# A nanobody against a fungal RRM domain

The starting design was a 116-residue nanobody that lay across the strands and adjoining loops of an RRM domain-containing protein from Agaricomycotina. All structures and binding outcomes described here were computed, not measured.

Target sequence: MSFTQPNATLYVHNLNDKVKKEELRTQLYALFTTYGRVVDIVAMKGPRMRGQAFLVFADLAGATAALRACEGIVFYDKPMVRRRLMEFR

Starting nanobody: QVQLQESGGGLVQAGGSLRLSCAASGNISSIYAMGWYRQAPGKEREFVAGIFFKYTSYADSVKGRFTISRDNAKNTVYLQMNSLKPEDTAVYYCAAADVPRGLNYWGQGTQVTVSS

Here is the predicted structure of the unmutated complex.
């Protein structure tokens, strides 16, 4: 048994770190909910985690659709970089 | 680099309890998940429990008996093991995953032995 839905989670980085976290969460939700049900958006604290977020989807299909559709999207003046988290093995 | 140090293993009678700890140190700011695996002699390593932000997951064989938790201030995860059975006898390994590499880090393991 692997971790619950880490492969339905996208790791997003290169976000504008001058944007407040609550605004970032709201706008990330608005953007990504068009691809599937977003369960949670998590930003870790600390200077090494600035400009980064985890988008937790309810299922793999939503995460996969978002990964494909959002390649190279500019978000708050920065090109968003994202990848799927791998299962804990 | 991340170092994981397990503690809390030992010998216990069936029905008893143990609490395992795993302290993470080093470049831990990008660790996004931690968990426990176990390996009994002659068997393959198997997943026991994991924690990913506020989400937890358990192997079917331990649900209701084991609880994983985390103390973020100490960068430590715990495995509370209750109602232990001889089948739980194994070396228990702490594991962690970080963002830049997607790589799992592993501790050295701690022996848990449950006598009948």
């Amino acid at each position: 048994m692997s971790f619950t839905q880490p492969n339905a989670t996208l790791y997003v980085h290169n976000l504008n770190d001058k944007v407040k976290k609550e605004e970032l969460r709201t706008q990330l939700y608005a953007l990504f909910t068009t691809y599937g049900r977003v369960v949670d958006i998590v930003a870790m604290k600390g200077p090494r985690m600035r400009g980064q977020a985890f988008l937790v989807f309810a299922d793999l299909a939503g995460a996969t659709a978002a990964l494909r559709a959002c390649e190279g999207i500019v978000f708050y003046d920065k090109p968003m970089v994202r990848r799927r988290l791998m299962e804990f093995r | 680099q991340v170092q994981l140090q397990e503690s809390g293993g030992g010998l216990v009678q069936a029905g008893g309890s143990l609490r395992l700890s795993c302290a993470a140190s080093g470049n831990i700011s990008s660790i996004y998940a931690m968990g426990w695996y176990r390996q009994a002699p002659g068997k393959e390593r198997e997943f026991v429990a994991g924690i990913f932000f506020k989400y937890t997951s358990y192997a079917d064989s331990v649900k209701g008996r084991f609880t994983i938790s985390r103390d973020n201030a100490k960068n430590t995860v715990y495995l509370q093991m209750n109602s232990l059975k001889p089948e739980d006898t194994a070396v228990y390994y702490c594991a962690a995953a970080d963002v830049p590499r997607g790589l799992n880090y592993w501790g050295q393991g701690t022996q848990v032995t449950v006598s009948s």

Residues are numbered sequentially along each chain, without an antibody numbering scheme. Binder Tyr32, Phe53 and Val99, one from each CDR, gathered around target Phe54 on the strand surface. Binder Tyr37, Ala95, Ala97 and Asn104 met Phe88 in the target's C-terminal tail. In CDR2, Lys54 formed a salt bridge and Tyr55 a hydrogen bond with target Asp40. Each mutant was compared with the parent sequence, meaning the best design up to that point.

## 1. p.Phe53Leu

Placed in the parent sequence, p.Phe53Leu left predicted binding about where it was. The smaller CDR2 side chain kept target Val42 and Met44 but lost Phe54. The pose shifted, breaking binder Lys54's salt bridge while binder Tyr32 and Phe52 gained packing, perhaps in compensation. The edit was not kept.

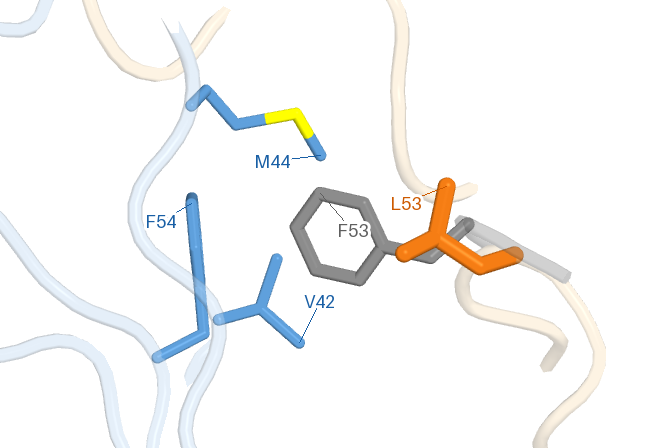
The p.Phe53Leu site with target Val42, Met44 and Phe54, showing the old side chain in gray, the new in orange and target residues in blue. Only one of the repeated predictions is pictured each time, with dashes for its possible hydrogen bonds; the discussion ignores those that don't recur across predictions.

## 2. p.Ser29Lys

For p.Ser29Lys, predicted affinity was similar to that of the parent sequence. The CDR1 serine had only grazed target Met44, Arg48 and Met49. The mutant could not be placed reliably, so the lysine's contacts were unknown, and it was set aside.

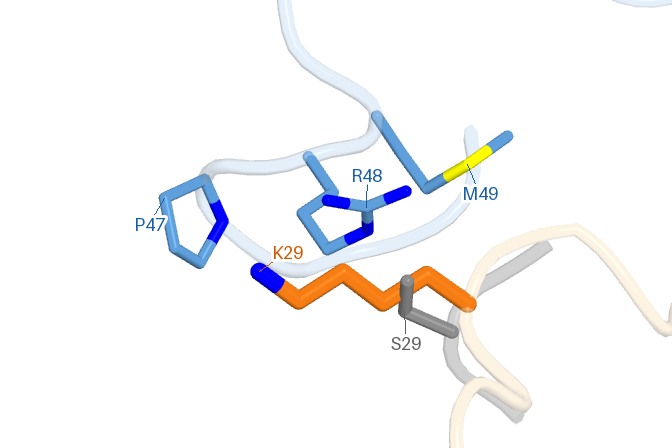
The p.Ser29Lys mutant overlaid on the earlier pose, near target Pro47, Arg48 and Met49.

## 3. p.Pro100Leu

The p.Pro100Leu mutant was expected to bind more strongly than the parent sequence. Proline in CDR3 had scarcely reached target Arg83, whereas leucine packed against target Met49. A longer nonpolar side chain plausibly suited that greasy loop residue. This mutant became the parent sequence.

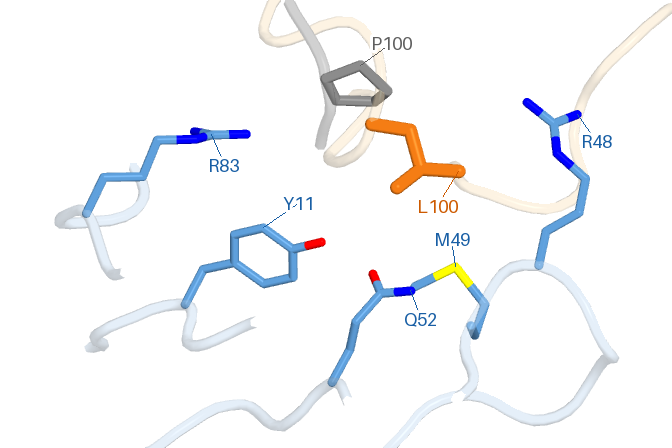
The p.Pro100Leu site with target Tyr11, Arg48, Met49 and Arg83.

## 4. p.Gly102Lys

The predicted effect of p.Gly102Lys was neutral. Where the CDR3 glycine had made little contact, lysine lay against target Arg83 but brought a like charge close to it. Packing and repulsion may have cancelled, and the parent sequence stood.

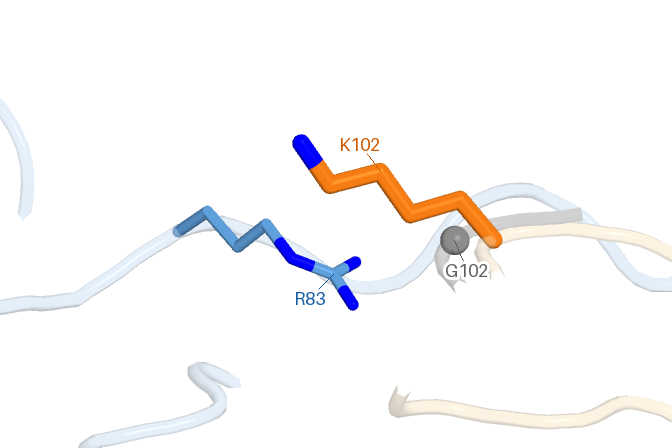
The p.Gly102Lys site with target Arg83.

## 5. p.Gly102Lys and p.Asn104Met

Carrying both p.Gly102Lys and p.Asn104Met, the binder outperformed the parent sequence in predicted binding. Lysine again rested on target Arg83, and methionine replaced asparagine against target Phe88, which binder Ala95 ceased to contact. Since lysine alone had been neutral, the gain probably came from methionine, a better nonpolar partner for an aromatic ring. Both CDR3 edits were carried forward.

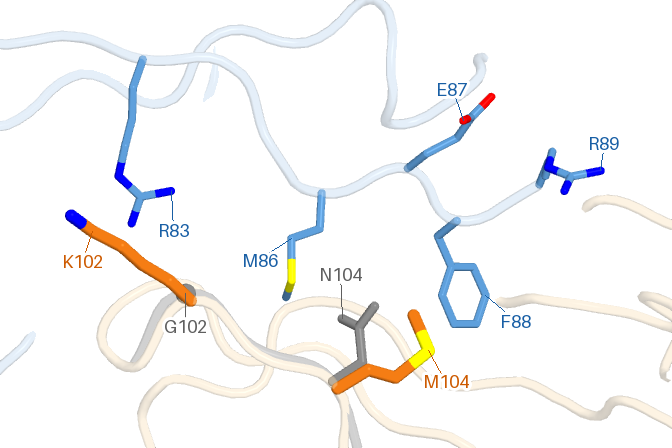
The p.Asn104Met and p.Gly102Lys sites with target Arg83, Met86 and Phe88.

## 6. p.Tyr55Gln and p.Leu100Met

For p.Tyr55Gln with p.Leu100Met, computed binding was far weaker. The edits replaced a CDR2 ring that packed and hydrogen-bonded at target Asp40, and the leucine on target Met49. No dependable pose emerged to show which mattered more, and both were dropped.

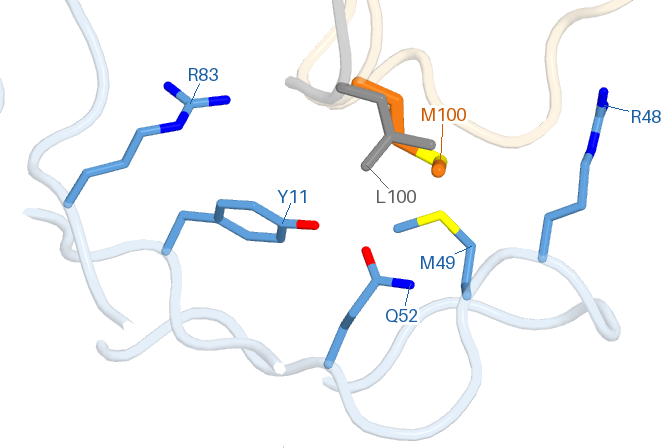
The p.Leu100Met site with target Tyr11, Arg48, Met49 and Arg83.

## 7. p.Ser57Tyr and p.Ala95Leu

Together, p.Ser57Tyr and p.Ala95Leu shifted predicted binding sharply for the worse. Ser57 in CDR2 had touched target Phe3, while Ala95 at the base of CDR3 had no steady contact by then. Both side chains grew, so crowding was possible, but the uncertain pose left the cause open. Neither was kept.

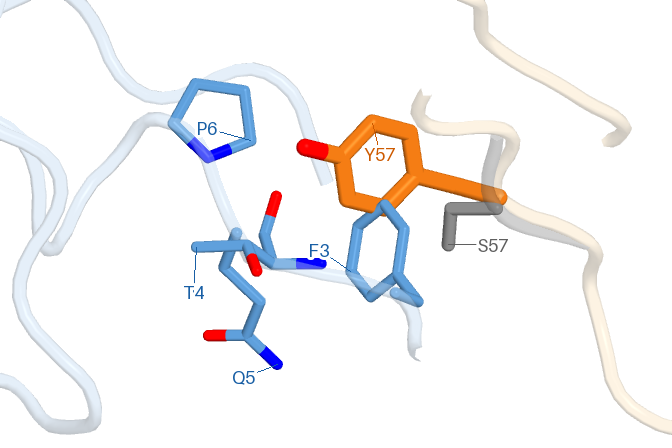
The p.Ser57Tyr site, with the mutant overlaid on the earlier pose, near target Phe3, Thr4, Gln5 and Pro6.

## 8. p.Ser30Asn and p.Leu103Met

With p.Ser30Asn and p.Leu103Met, predicted affinity was lower than that of the parent sequence. Both positions stayed peripheral, 30 near target Met44 and Met49, and 103 near target Met86. Binder Val99 and Leu100 lost their packing on Met49, and binder Tyr55 its packing on target Asp40, suggesting an indirect cost. The mutant was discarded.

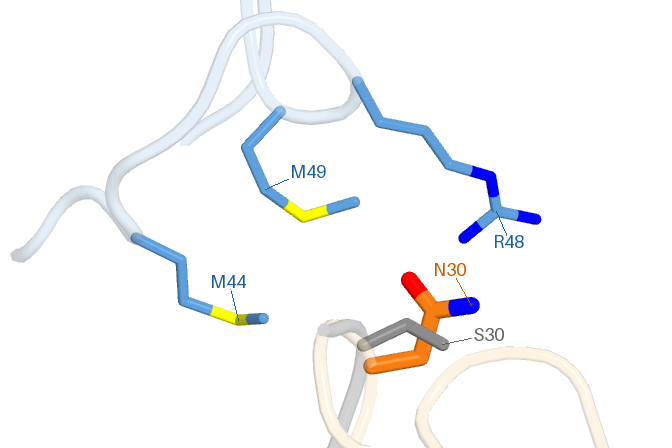
The p.Ser30Asn site with target Met44, Arg48 and Met49.

## 9. p.Ser29Glu

The p.Ser29Glu mutant was expected to bind more strongly than the parent sequence. Serine had by now formed a hydrogen bond with target Arg48. Glutamate bonded to that residue's backbone and packed along target Gly46, Arg48 and Met49. Because lysine here had brought no gain, a negative charge beside this basic loop probably mattered as well as reach. The edit was adopted.

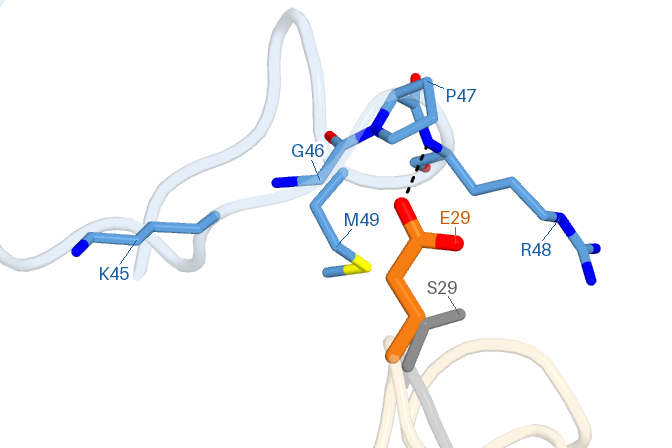
The p.Ser29Glu site with the target loop from Lys45 to Met49.

## 10. p.Val99Pro and p.Met104Asp

The predicted effect of p.Val99Pro with p.Met104Asp was severely detrimental, and the pose was unresolved. Val99 had packed on target Tyr11, Met49 and Phe54 and formed a backbone hydrogen bond with Arg83. Proline lacks an amide hydrogen and restricts the backbone, while aspartate put a charge where methionine had covered target Phe88. Either could have done the damage, and neither was retained.

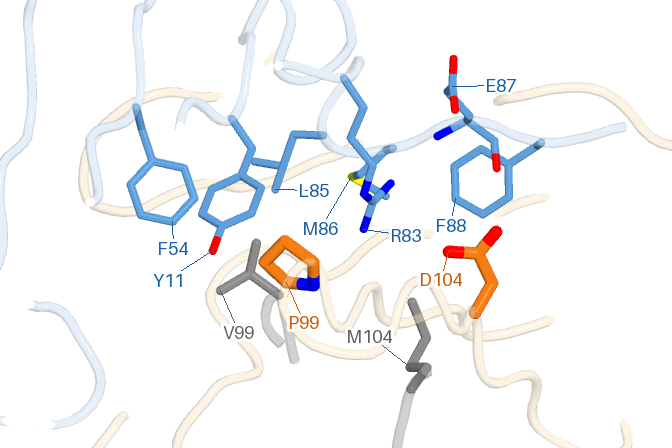
The p.Val99Pro and p.Met104Asp sites with target Tyr11, Phe54, Arg83 and Phe88.

## 11. p.Gly35Ala, p.Gly50Val and p.Phe52Trp

Bearing p.Gly35Ala, p.Gly50Val and p.Phe52Trp, the binder surpassed the parent sequence in modelled binding. The glycines had hardly touched the target, but Ala35 and Val50 both packed on its Phe88, and Val50 also on Pro6. Tryptophan gave up phenylalanine's contacts with target Phe3, Thr9, Val56 and Leu85, lying instead along Thr4, Gln5 and Pro6.

Fuller nonpolar packing apparently outweighed the loss of binder Lys54's salt bridge and of hydrogen bonds from binder Tyr32 and Tyr37 to the tail. No edit could be credited separately, and all three were carried forward.

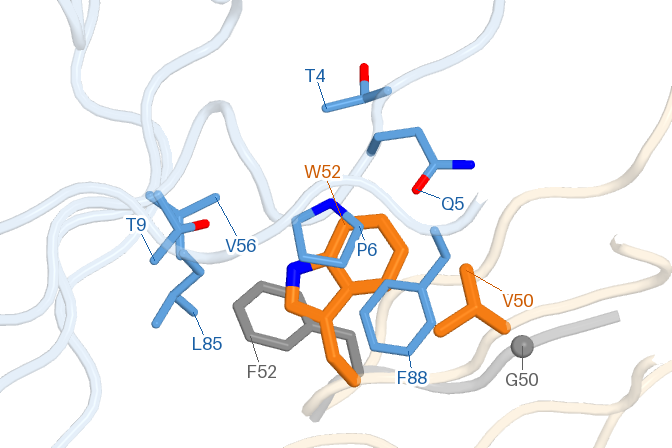
The p.Phe52Trp and p.Gly50Val sites with target Thr4, Gln5, Pro6 and Phe88.

## 12. p.Ile31Leu, p.Val50Leu and p.Val99Asp

For p.Ile31Leu, p.Val50Leu and p.Val99Asp combined, computed binding fell steeply, with no trustworthy pose. Ile31 had only brushed target Met44, whereas Val50 had sat against target Pro6 and Phe88. Aspartate at 99 would have faced the largely nonpolar patch of target Tyr11, Met49 and Phe54, making it a likely but unproven cause. The parent sequence stood.

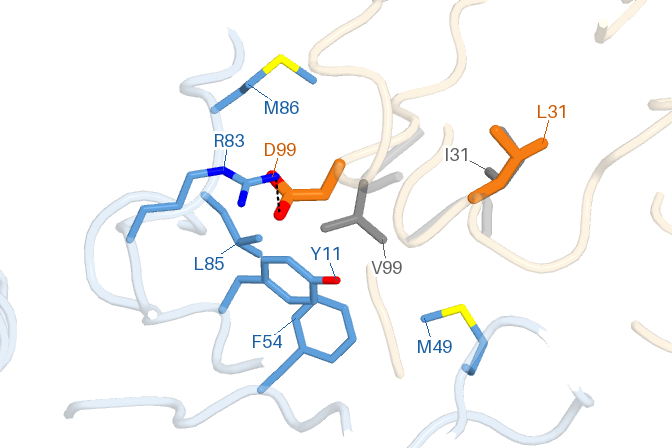
The p.Val99Asp and p.Ile31Leu sites with target Tyr11, Met49, Phe54 and Arg83.

## 13. p.Ala33Arg, p.Trp52Phe and p.Tyr58His

Placed in the parent sequence, p.Ala33Arg, p.Trp52Phe and p.Tyr58His greatly weakened predicted binding. Arginine kept alanine's contact with target Phe88 and added a hydrogen bond to the Met86 backbone. Phenylalanine left target Thr4 to Pro6 for Phe3 and the strands, and histidine lost tyrosine's faint touch on Phe3.

Although binder Lys54 regained its salt bridge, Glu29 lost one with target Arg48, and binder Phe47 and Val50 came off target Phe88 and Pro6, respectively. The rearrangement seemingly cost more than it supplied, and the edits were dropped.

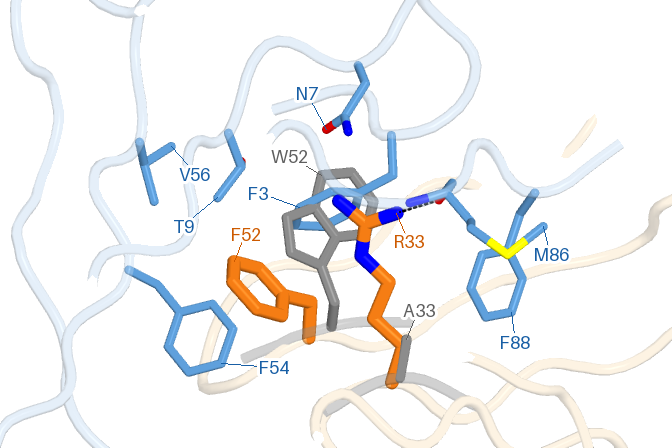
The p.Trp52Phe and p.Ala33Arg sites with target Phe3, Thr9, Phe54, Met86 and Phe88.

## 14. p.Trp52Tyr, p.Tyr55Phe and p.Ser57Tyr

With p.Trp52Tyr, p.Tyr55Phe and p.Ser57Tyr, predicted affinity was higher. Tyr52 still packed on target Gln5 and Pro6 and now hydrogen-bonded to the Thr4 backbone. Phe55 gave up the hydrogen bond to target Asp40 but kept its packing and added Phe3. Tyr57 lay on target Thr4 and Gln5, which serine had only skimmed, and binder Thr56 gained hydrogen bonds to the backbone of target Met1 and Phe3.

Together the edits appeared to secure the target's N-terminal segment, and all were adopted. Tyr57 was evidently acceptable in this setting, so its poor showing in mutant 7 may have reflected Leu95 or the different CDR2.

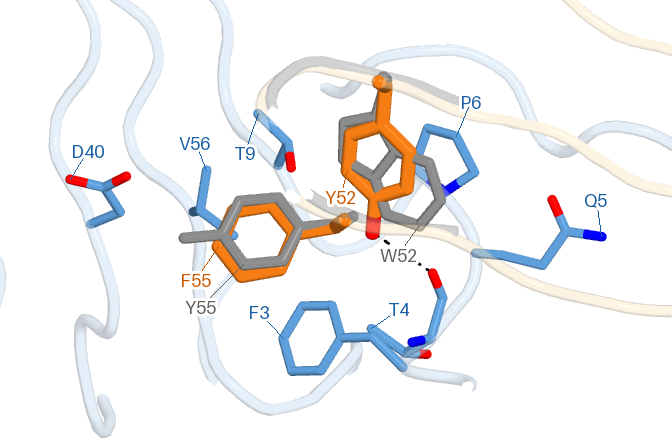
The p.Trp52Tyr and p.Tyr55Phe sites with target Phe3, Thr4, Gln5, Pro6 and Asp40.

## 15. p.Lys102Asp

The p.Lys102Asp mutant was expected to bind on par with the parent sequence. Aspartate exchanged lysine's packing and like-charge approach for a salt bridge with target Arg83. As glycine and lysine had also been interchangeable, this position probably contributed little. Lysine stayed.

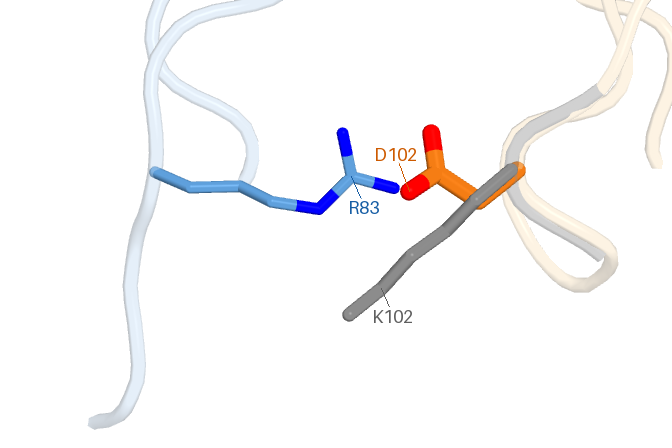
The p.Lys102Asp site with target Arg83.

## 16. p.Ser30Val, p.Ala35Leu and p.Phe53Val

The modelled effect of p.Ser30Val, p.Ala35Leu and p.Phe53Val was strongly unfavorable, and the complex could not be confidently arranged. Ser30 had been marginal, but leucine at 35 may have crowded target Phe88. Valine at 53 may have been too short to span target Val42, Met44, Phe54 and Val56, although leucine there had been tolerated. None was kept.

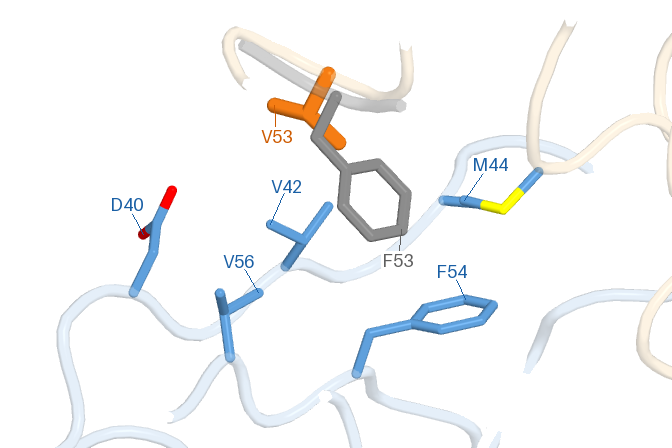
The p.Phe53Val site, with the mutant overlaid on the earlier pose, near target Val42, Met44, Phe54 and Val56.

## 17. p.Ser30Ile, p.Tyr32Trp and p.Lys102Phe

Carrying p.Ser30Ile, p.Tyr32Trp and p.Lys102Phe, the binder fell far short of the parent sequence in predicted binding. Ile30 remained peripheral. Trp32 kept target Phe54 and Leu85 and added Pro6, Met86 and Phe88, while Phe102 added target Tyr11 to Arg83. Yet binder Glu29, Tyr52 and Phe55 lost packing on target Gly46, Gln5 and Phe3, respectively. The extra bulk may have displaced them, though the contacts hardly explained so large a drop. The mutant was discarded.

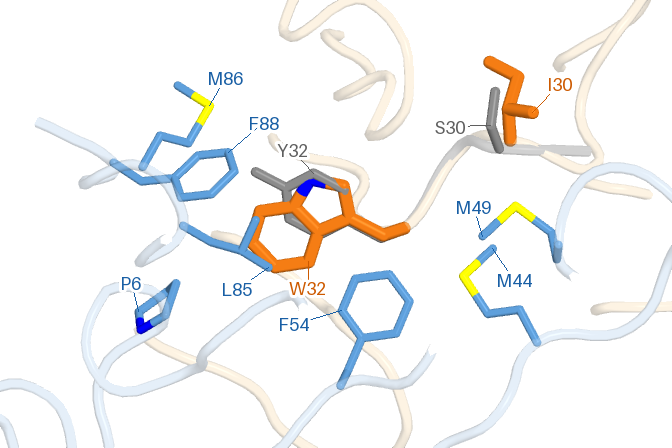
The p.Tyr32Trp and p.Ser30Ile sites with target Met44, Met49, Phe54, Leu85 and Phe88.

## 18. p.Tyr52Val, p.Tyr57Ala and p.Leu100Met

For p.Tyr52Val, p.Tyr57Ala and p.Leu100Met, computed binding was much weaker. Methionine preserved leucine's contacts with target Arg48 and Met49, but the shortened CDR2 side chains let go of target Thr4, Gln5 and Pro6. Binder Tyr37, Val50 and Phe53 also lost packing, despite gains elsewhere. Removing the rings seemed the likeliest cause, and the parent sequence was retained.

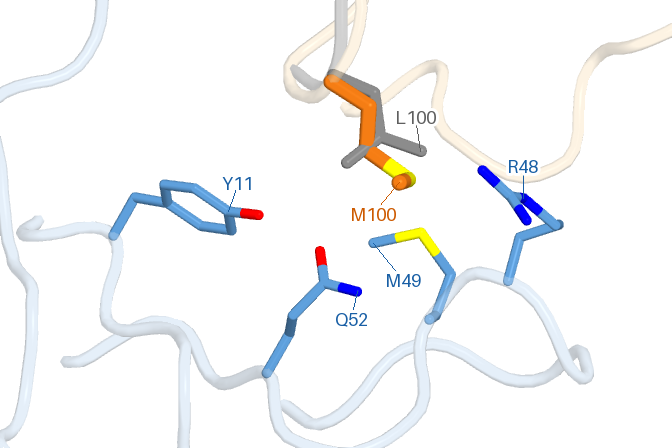
The p.Leu100Met site with target Tyr11, Arg48, Met49 and Gln52.

## The resulting design and the target's preferences

Mutant 14 was the best design overall, with a confidently modelled interface and far stronger predicted binding than the start. It carried p.Ser29Glu, p.Gly35Ala, p.Gly50Val, p.Phe52Tyr, p.Tyr55Phe, p.Ser57Tyr, p.Pro100Leu, p.Gly102Lys and p.Asn104Met.

Final nanobody: QVQLQESGGGLVQAGGSLRLSCAASGNIESIYAMAWYRQAPGKEREFVAVIYFKFTYYADSVKGRFTISRDNAKNTVYLQMNSLKPEDTAVYYCAAADVLRKLMYWGQGTQVTVSS

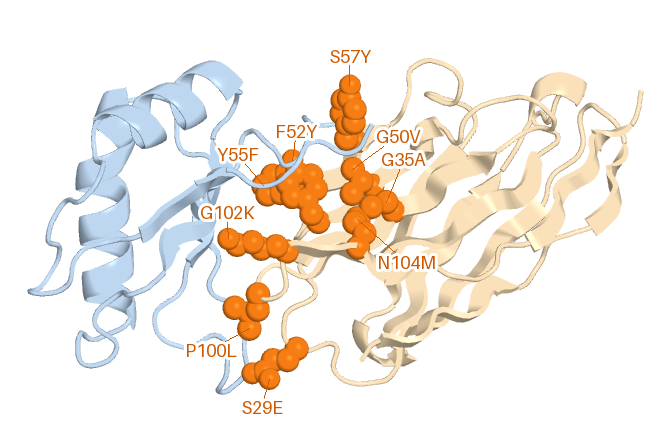
The whole final complex, with the target in pale blue, the binder in pale orange and side chains that differ from the start as orange spheres.

The predictions favored a largely nonpolar binder face. Around target Phe88, this meant compact side chains at binder positions 33, 35, 50 and 97, the framework rings Tyr37 and Phe47, and methionine at 104. Binder Tyr32, Phe53 and Val99 covered the strands around target Phe54, with leucine an acceptable substitute at 53. Aromatic residues at binder 52, 55 and 57, aided by hydrogen bonds to the target backbone, held its N-terminal segment. The target's Arg48 and Met49 were best met by glutamate at binder 29 and leucine at 100, whereas the charge at 102 made little difference.

The predictions argued against proline or aspartate at binder 99, aspartate at 104, extra bulk at 32, 33, 35, 50 or 95, and small or non-aromatic replacements for the CDR2 rings at 52, 55 and 57. These cautions came from mutants with several edits, so each remained an inference.